# Side-chain recognition between a minibinder and an ANTAR domain protein

A methionine in a short loop stands out among the mostly helical residues of this site on an ANTAR domain-containing protein from Actinomycetes, the target of an 80-residue minibinder. Binding was never measured; all structures and outcomes described here were computed.

Target sequence: MADTATIGILQERAVRHGETLSEQLQTALNSRVTIEQAKGVLAVTGGLSMNDAFTALRAYARSHNLMLGNVARALAERKLDPALLLPRRDHTS

Starting binder sequence: PSKKEILALRILERVQKAYGKEVIPYGPAPFAEAVAEGGDTLEEAAELVGYIFENQLGEKKLKLFDKILDEIWETLKELQ

Computed backbone of the complex, before any changes:
């Protein structure tokens, strides 16, 4: 049951039954592009590493009960001021 | 299995145990494969897991998603 051929068959069957997973994966990959753009905005604006930018993005989304993709889109569309997600200037890496 | 696949599988196990199977749309193998293929690094794989759950749950279940984010972050820290 756990050999390579059996695993491959199970994966193919799951993909066929999982049309929703394929759609969610595509949407997630598109969200990744937007979120990378938002991380770039935060990194440049706040002098943050990309890891620190993601942490800031996640922290804001979590504390405001917002989806990560929506926060990222708001930053990319200039509807959300990146300064609101950044630590104060005296917080540096 | 790769660290990215291990990450995906461990997150699924923790989420199913804590919040039930209805949160997970499909079986673990296709999920782990998708995450490993989509993320270049372990951190990117963890982020992709988050994006998949975010899309699955939607705006109506953000409180649950926040808890799943905690599981994702903890699992990433354990594997780094």
């Amino acid at each position: 049951m756990a050999d390579t051929a059996t695993i491959g068959i199970l994966q193919e069957r799951a993909v066929r039954h999982g049309e929703t997973l394929s759609e969610q994966l595509q949407t997630a990959l598109n969200s990744r592009v937007t979120i990378e753009q938002a991380k770039g905005v935060l990194a440049v604006t706040g002098g943050l590493s990309m890891n620190d930018a993601f942490t800031a993005l996640r922290a804001y989304a979590r504390s405001h009960n917002l989806m990560l993709g929506n926060v990222a889109r708001a930053l990319a569309e200039r509807k959300l001021d990146p300064a609101l997600l950044l630590p104060r200037r005296d917080h540096t890496s | 299995p790769s660290k990215k696949e291990i990450l995906a599988l461990r997150i699924l196990e923790r989420v199913q145990k804590a919040y039930g199977k209805e949160v997970i749309p499909y079986g673990p193998a296709p999920f782990a494969e998708a995450v490993a293929e989509g993320g270049d690094t372990l951190e990117e794989a963890a982020e992709l897991v988050g994006y998949i759950f975010e899309n699955q749950l939607g705006e109506k279940k953000l409180k649950l998603f926040d808890k799943i984010l905690d599981e994702i972050w903890e699992t990433l820290k354990e594997l780094q």

In the starting complex, that methionine, target M67, lay against binder E54, E59 and L62. The binder's third helix ran along target L25, A28, L29 and R32, while its fourth faced target R58 and R62. Each variant was made from the running best, initially the starting design, and compared with it.

## 1. E33→K

The E33→K variant was predicted to engage the target about as strongly as the starting design did. Neither glutamate nor lysine made lasting contact from this position in the binder's second helix, which probably explains why reversing the charge mattered little.

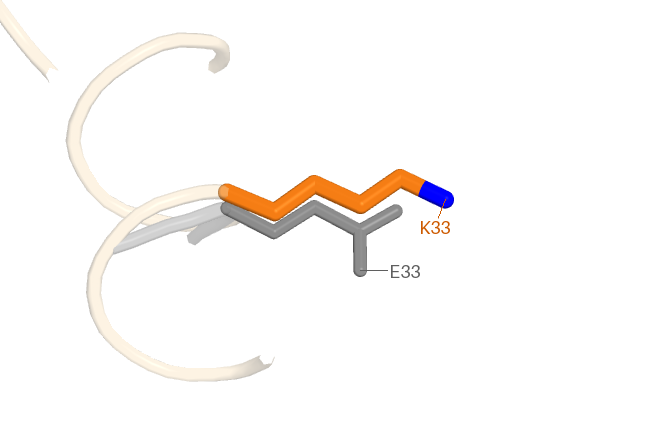
E33→K, with the old binder laid onto the new pose, the old side chain gray and the new orange; target residues, blue in other close-ups, are too distant to appear. The close-ups each come from a single predicted structure, whose polar contacts are dashed; the text goes by what most predictions agree on, which may be fewer bonds.

## 2. L69→E

Engineered into the running best, L69→E greatly tightened predicted binding. Leucine in the fourth helix had simply rested against target R58. Glutamate kept that packing and added salt bridges to target R58 and R62, suggesting that this basic patch rewarded a complementary charge. The mutation was carried forward.

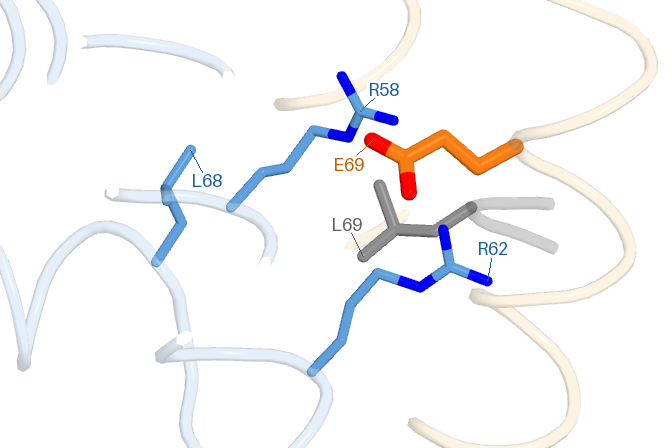
L69→E beside target R58, R62 and L68.

## 3. L62→R

The computed consequence of L62→R was weakened binding. Leucine in the fourth helix had spanned target loop residues N65, L66 and M67. Arginine hydrogen-bonded to the L66 backbone but packed only against N65, apparently a poor exchange for broad nonpolar contact.

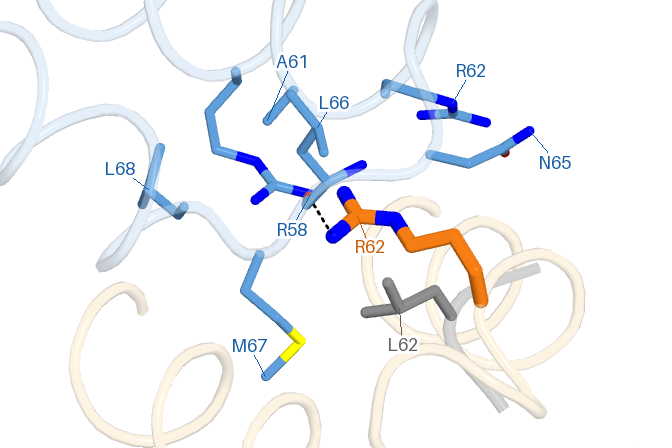
L62→R with target N65, L66, M67 and their neighbours.

## 4. E69→I

The E69→I variant was predicted to engage the target far less strongly than the running best did. Isoleucine still touched target R58 but could not form the salt bridges to R58 and R62. Since leucine had also fared poorly, charge seemed the important property here.

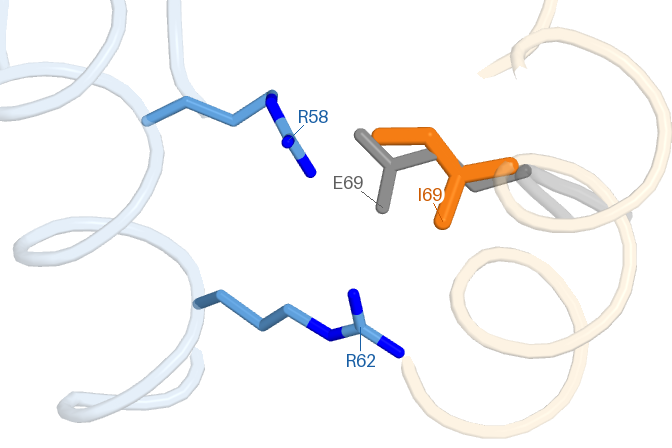
E69→I near target R58 and R62, with the old binder laid onto the new pose.

## 5. G58→Y

Introducing G58→Y greatly loosened modelled binding. Glycine, in the binder loop between the third and fourth helices, had only grazed target M67. The variant could not be placed reliably, so its contacts offered no explanation, although the turn may have needed glycine's small size or backbone freedom.

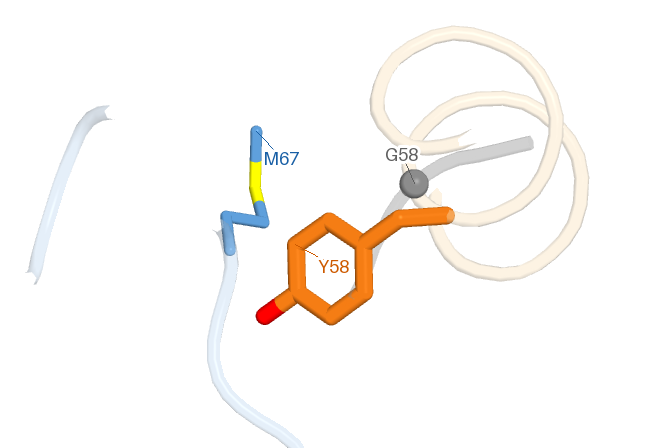
G58→Y beside target M67.

## 6. N55→D

The predicted result of N55→D was weaker binding. Asparagine in the third helix had lain against target Q24 and T27, whereas aspartate left both and scarcely reached target M67. A neutral amide presumably suited this uncharged polar surface better, and a new salt bridge from binder E54 to target R58 did not compensate.

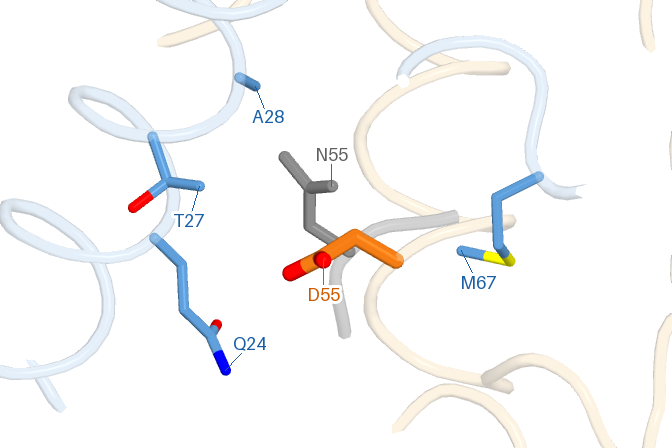
N55→D among target Q24, T27, A28 and M67.

## 7. P25→N

The P25→N variant was expected to hold the target about as strongly as the running best did. Proline in this binder loop had no persistent contact at this stage, and asparagine merely brushed target H17, consistent with a peripheral position. Proline was retained.

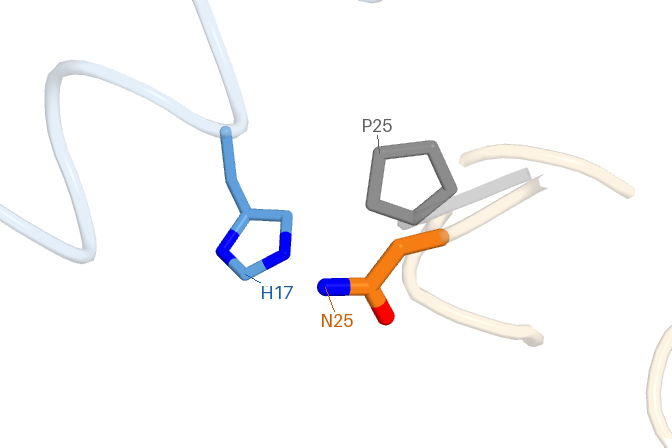
P25→N near target H17.

## 8. Y51→D

Placed in the running best, Y51→D roughly preserved predicted binding. Tyrosine in the third helix had contacted target A28, R32, I35, F54 and L68. Aspartate kept the A28 contact and formed a salt bridge with R32, as did binder E47. Charge pairing may thus have offset the loss of extensive aromatic packing. The running best kept its tyrosine.

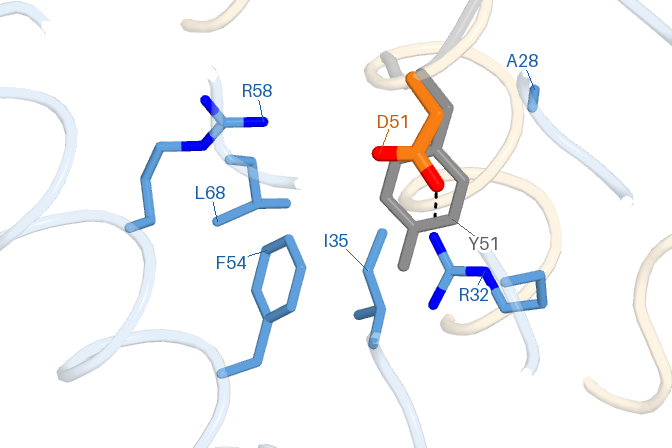
Y51→D with target A28, R32, I35, F54, R58 and L68.

## 9. E54→N

The modelled consequence of E54→N was weakened binding. Both side chains reached target M67 from the third helix, but the shorter, neutral asparagine lost glutamate's hydrogen bond to the backbone of target L68. The salt bridge between binder E69 and target R62 also disappeared, so the cost may not have been purely local.

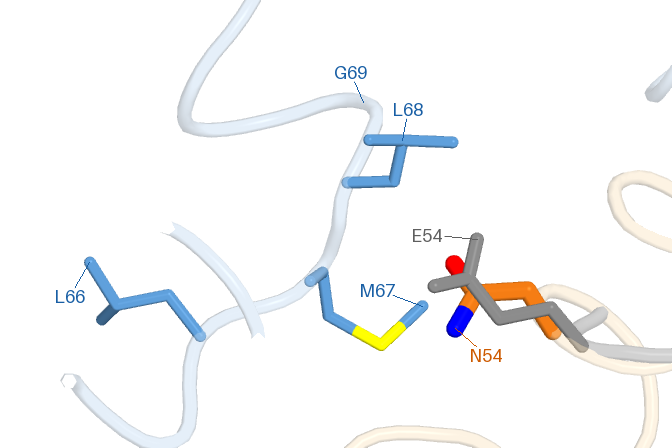
E54→N beside target L66, M67, L68 and G69.

## 10. G38→H

The G38→H variant was predicted to engage the target more strongly than the running best did. Glycine in the second helix had offered only a backbone hydrogen bond to target R32. Histidine preserved it and settled against target L25 and L29, while binder L48 also gained contact with L29. Covering these leucines probably supplied the benefit, and the mutation was carried forward.

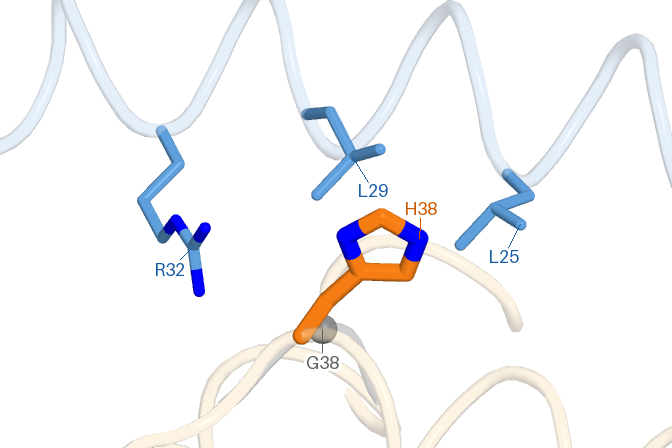
G38→H with target L25, L29 and R32.

## 11. Y26→L

Engineered into the running best, Y26→L loosened computed binding. Tyrosine had reached from a binder loop to rest on target L21, but leucine only skimmed L21 and target H17. Hydrophobicity alone seemed insufficient at this position.

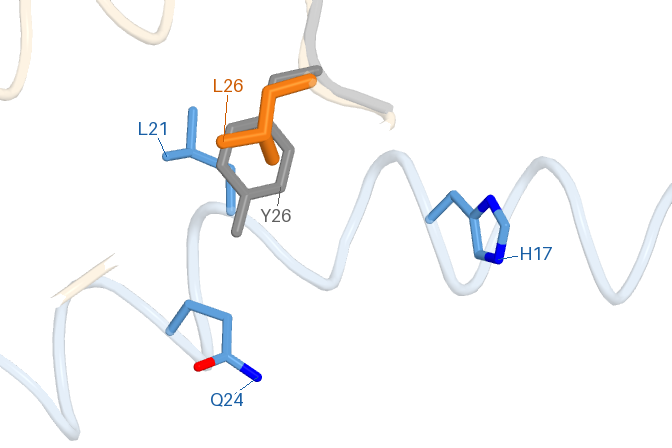
Y26→L near target H17, L21 and Q24.

## 12. F31→A

The predicted effect of F31→A was much weaker binding. Alanine in the second helix still met target L21, as phenylalanine had, so the contacts did not explain the drop. Removing the ring may have left a cavity or deprived the binder's own fold of support.

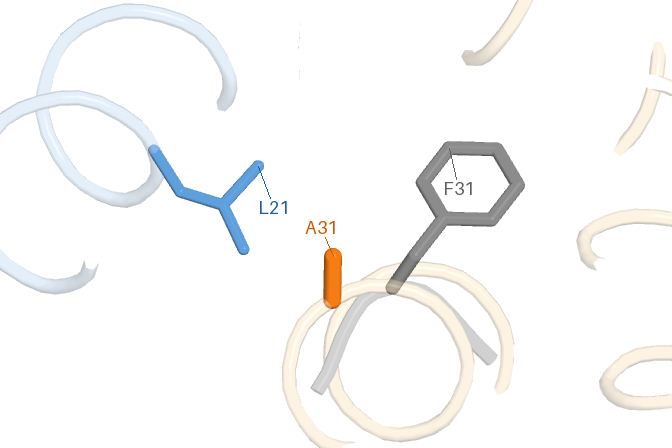
F31→A beside target L21.

## 13. E54→Y

As modelled, the E54→Y variant engaged the target far less strongly than the running best did. Packing against target M67 and the hydrogen bond to the L68 backbone both survived, although binder E47 lost contact with target F54. That hydrogen bond was therefore not enough. Tyrosine and asparagine both lack glutamate's carboxylate, suggesting that its charge or shape mattered.

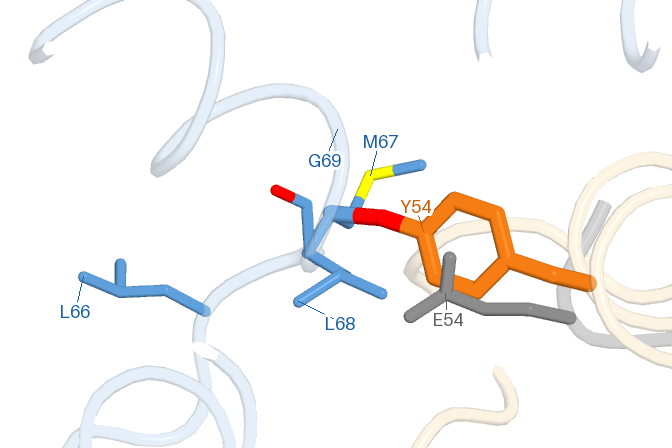
E54→Y with target L66, M67, L68 and G69.

## 14. L62→F

Introducing L62→F loosened predicted binding. Phenylalanine touched the same target residues as leucine, N65, L66 and M67, leaving no lost contact to blame. Together with the arginine variant, this hinted that leucine fitted the loop better than larger side chains did.

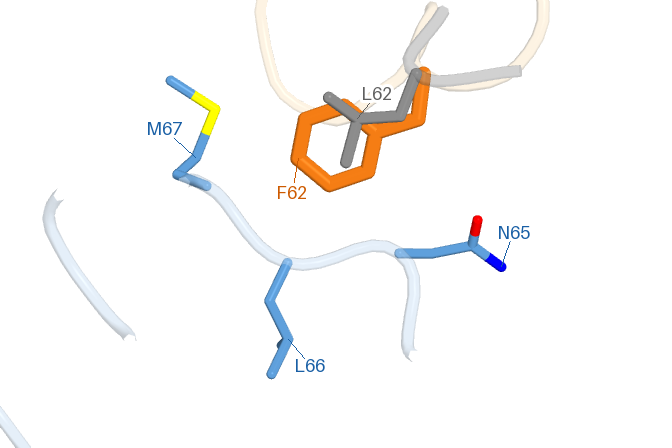
L62→F against target N65, L66 and M67.

## 15. F65→R

The computed consequence of F65→R was strengthened binding. Phenylalanine in the fourth helix had found no stable partner on the target, whereas arginine hydrogen-bonded to the backbone of target L66. Its long side chain, tipped with donors, plausibly suited an exposed carbonyl. Elsewhere, binder P25 and Y26 gained packing against target H17 and T20, respectively. The mutation was carried forward.

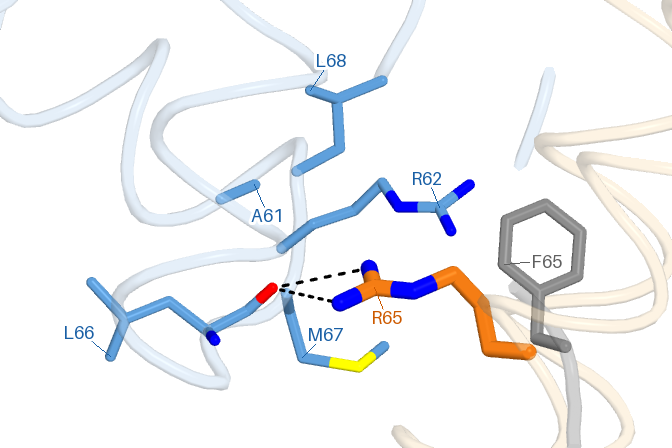
F65→R among target A61, R62, L66, M67 and L68.

## 16. Y26→T

The Y26→T variant was predicted to engage the target about as strongly as the running best did. Tyrosine's packing against target T20 and L21 gave way to a backbone hydrogen bond with target H17. Binder F31 lost contact with L21, while binder Q56 gained a hydrogen bond to target Q24. These polar interactions may have provided compensation that leucine had not. Tyrosine stayed.

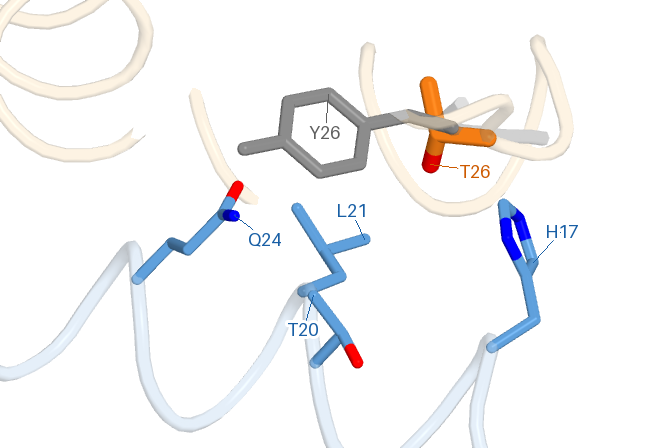
Y26→T near target H17, T20, L21 and Q24.

## 17. I52→T

Built into the running best, I52→T greatly loosened modelled binding. Isoleucine in the third helix had pressed against target L25, but the smaller, polar threonine only grazed target A28. Binder P25 also lost its backbone hydrogen bond to target H17, and binder Y26 parted from target T20. The position appeared to need nonpolar bulk.

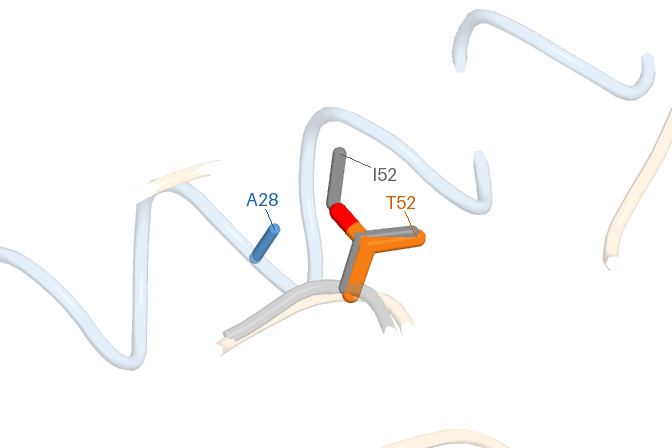
I52→T near target A28, with the old binder laid onto the new pose.

## 18. E43→Q

The expected consequence of E43→Q was essentially preserved binding. Glutamate in the third helix had hardly reached target N51, and glutamine packed against it. Neither the closer contact nor the lost charge seemed to matter much, and the mutation was not kept.

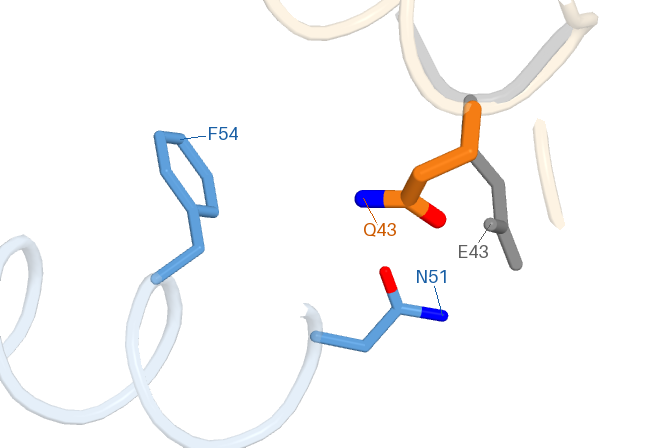
E43→Q beside target N51 and F54.

## 19. W73→Q

The W73→Q variant was predicted to bind about as strongly as the running best did. Tryptophan in the fourth helix had covered target F54 and R58, and glutamine retained only R58. Target R62 also lost a backbone hydrogen bond with binder D66 and its salt bridge with binder E69. The contacts did not explain why these losses were tolerated. Tryptophan was retained.

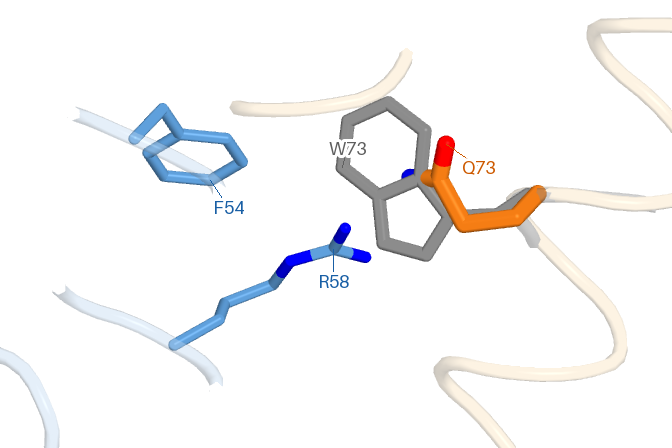
W73→Q with target F54 and R58.

## The overall best design and the target's preferences

The best design was L69→E/G38→H/F65→R. Its interface was modelled with confidence, and its predicted binding was far stronger than that of the start.

Final binder sequence: PSKKEILALRILERVQKAYGKEVIPYGPAPFAEAVAEHGDTLEEAAELVGYIFENQLGEKKLKLRDKIEDEIWETLKELQ

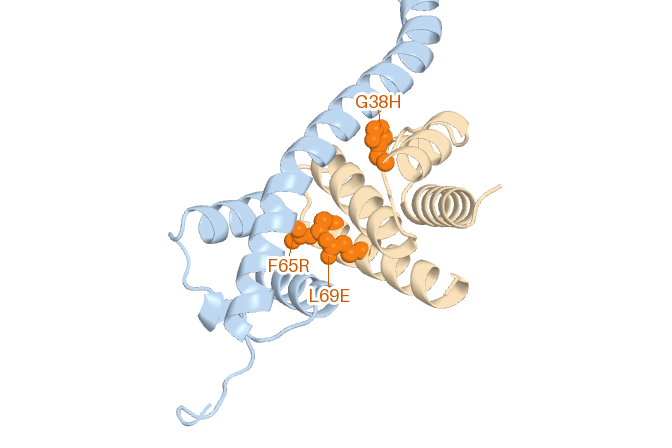
The final complex, with the target pale blue, the binder pale orange and the side chains that differ from the start as orange spheres.

The predictions favored matching each part of the site with its own chemistry. Target R58 and R62 called for acidic partners, with glutamate at binder position 69 joining D66 and D70. The stretch formed by target L21, L25 and L29 favored substantial packing from binder F31, I52 and H38. Around target M67, the preferred binder residues were leucine at 62 for fit, and glutamate at 54 and arginine at 65, both reaching the target backbone.

Binder positions 25, 33, 43, 51 and 73 tolerated the substitutions tried, and position 26 accepted threonine but fared worse with leucine. The predictions argued against nonpolar residues at binder position 69, smaller ones at 31 or 52, larger ones at 58 or 62, a negative charge at 55, and loss of the carboxylate at 54.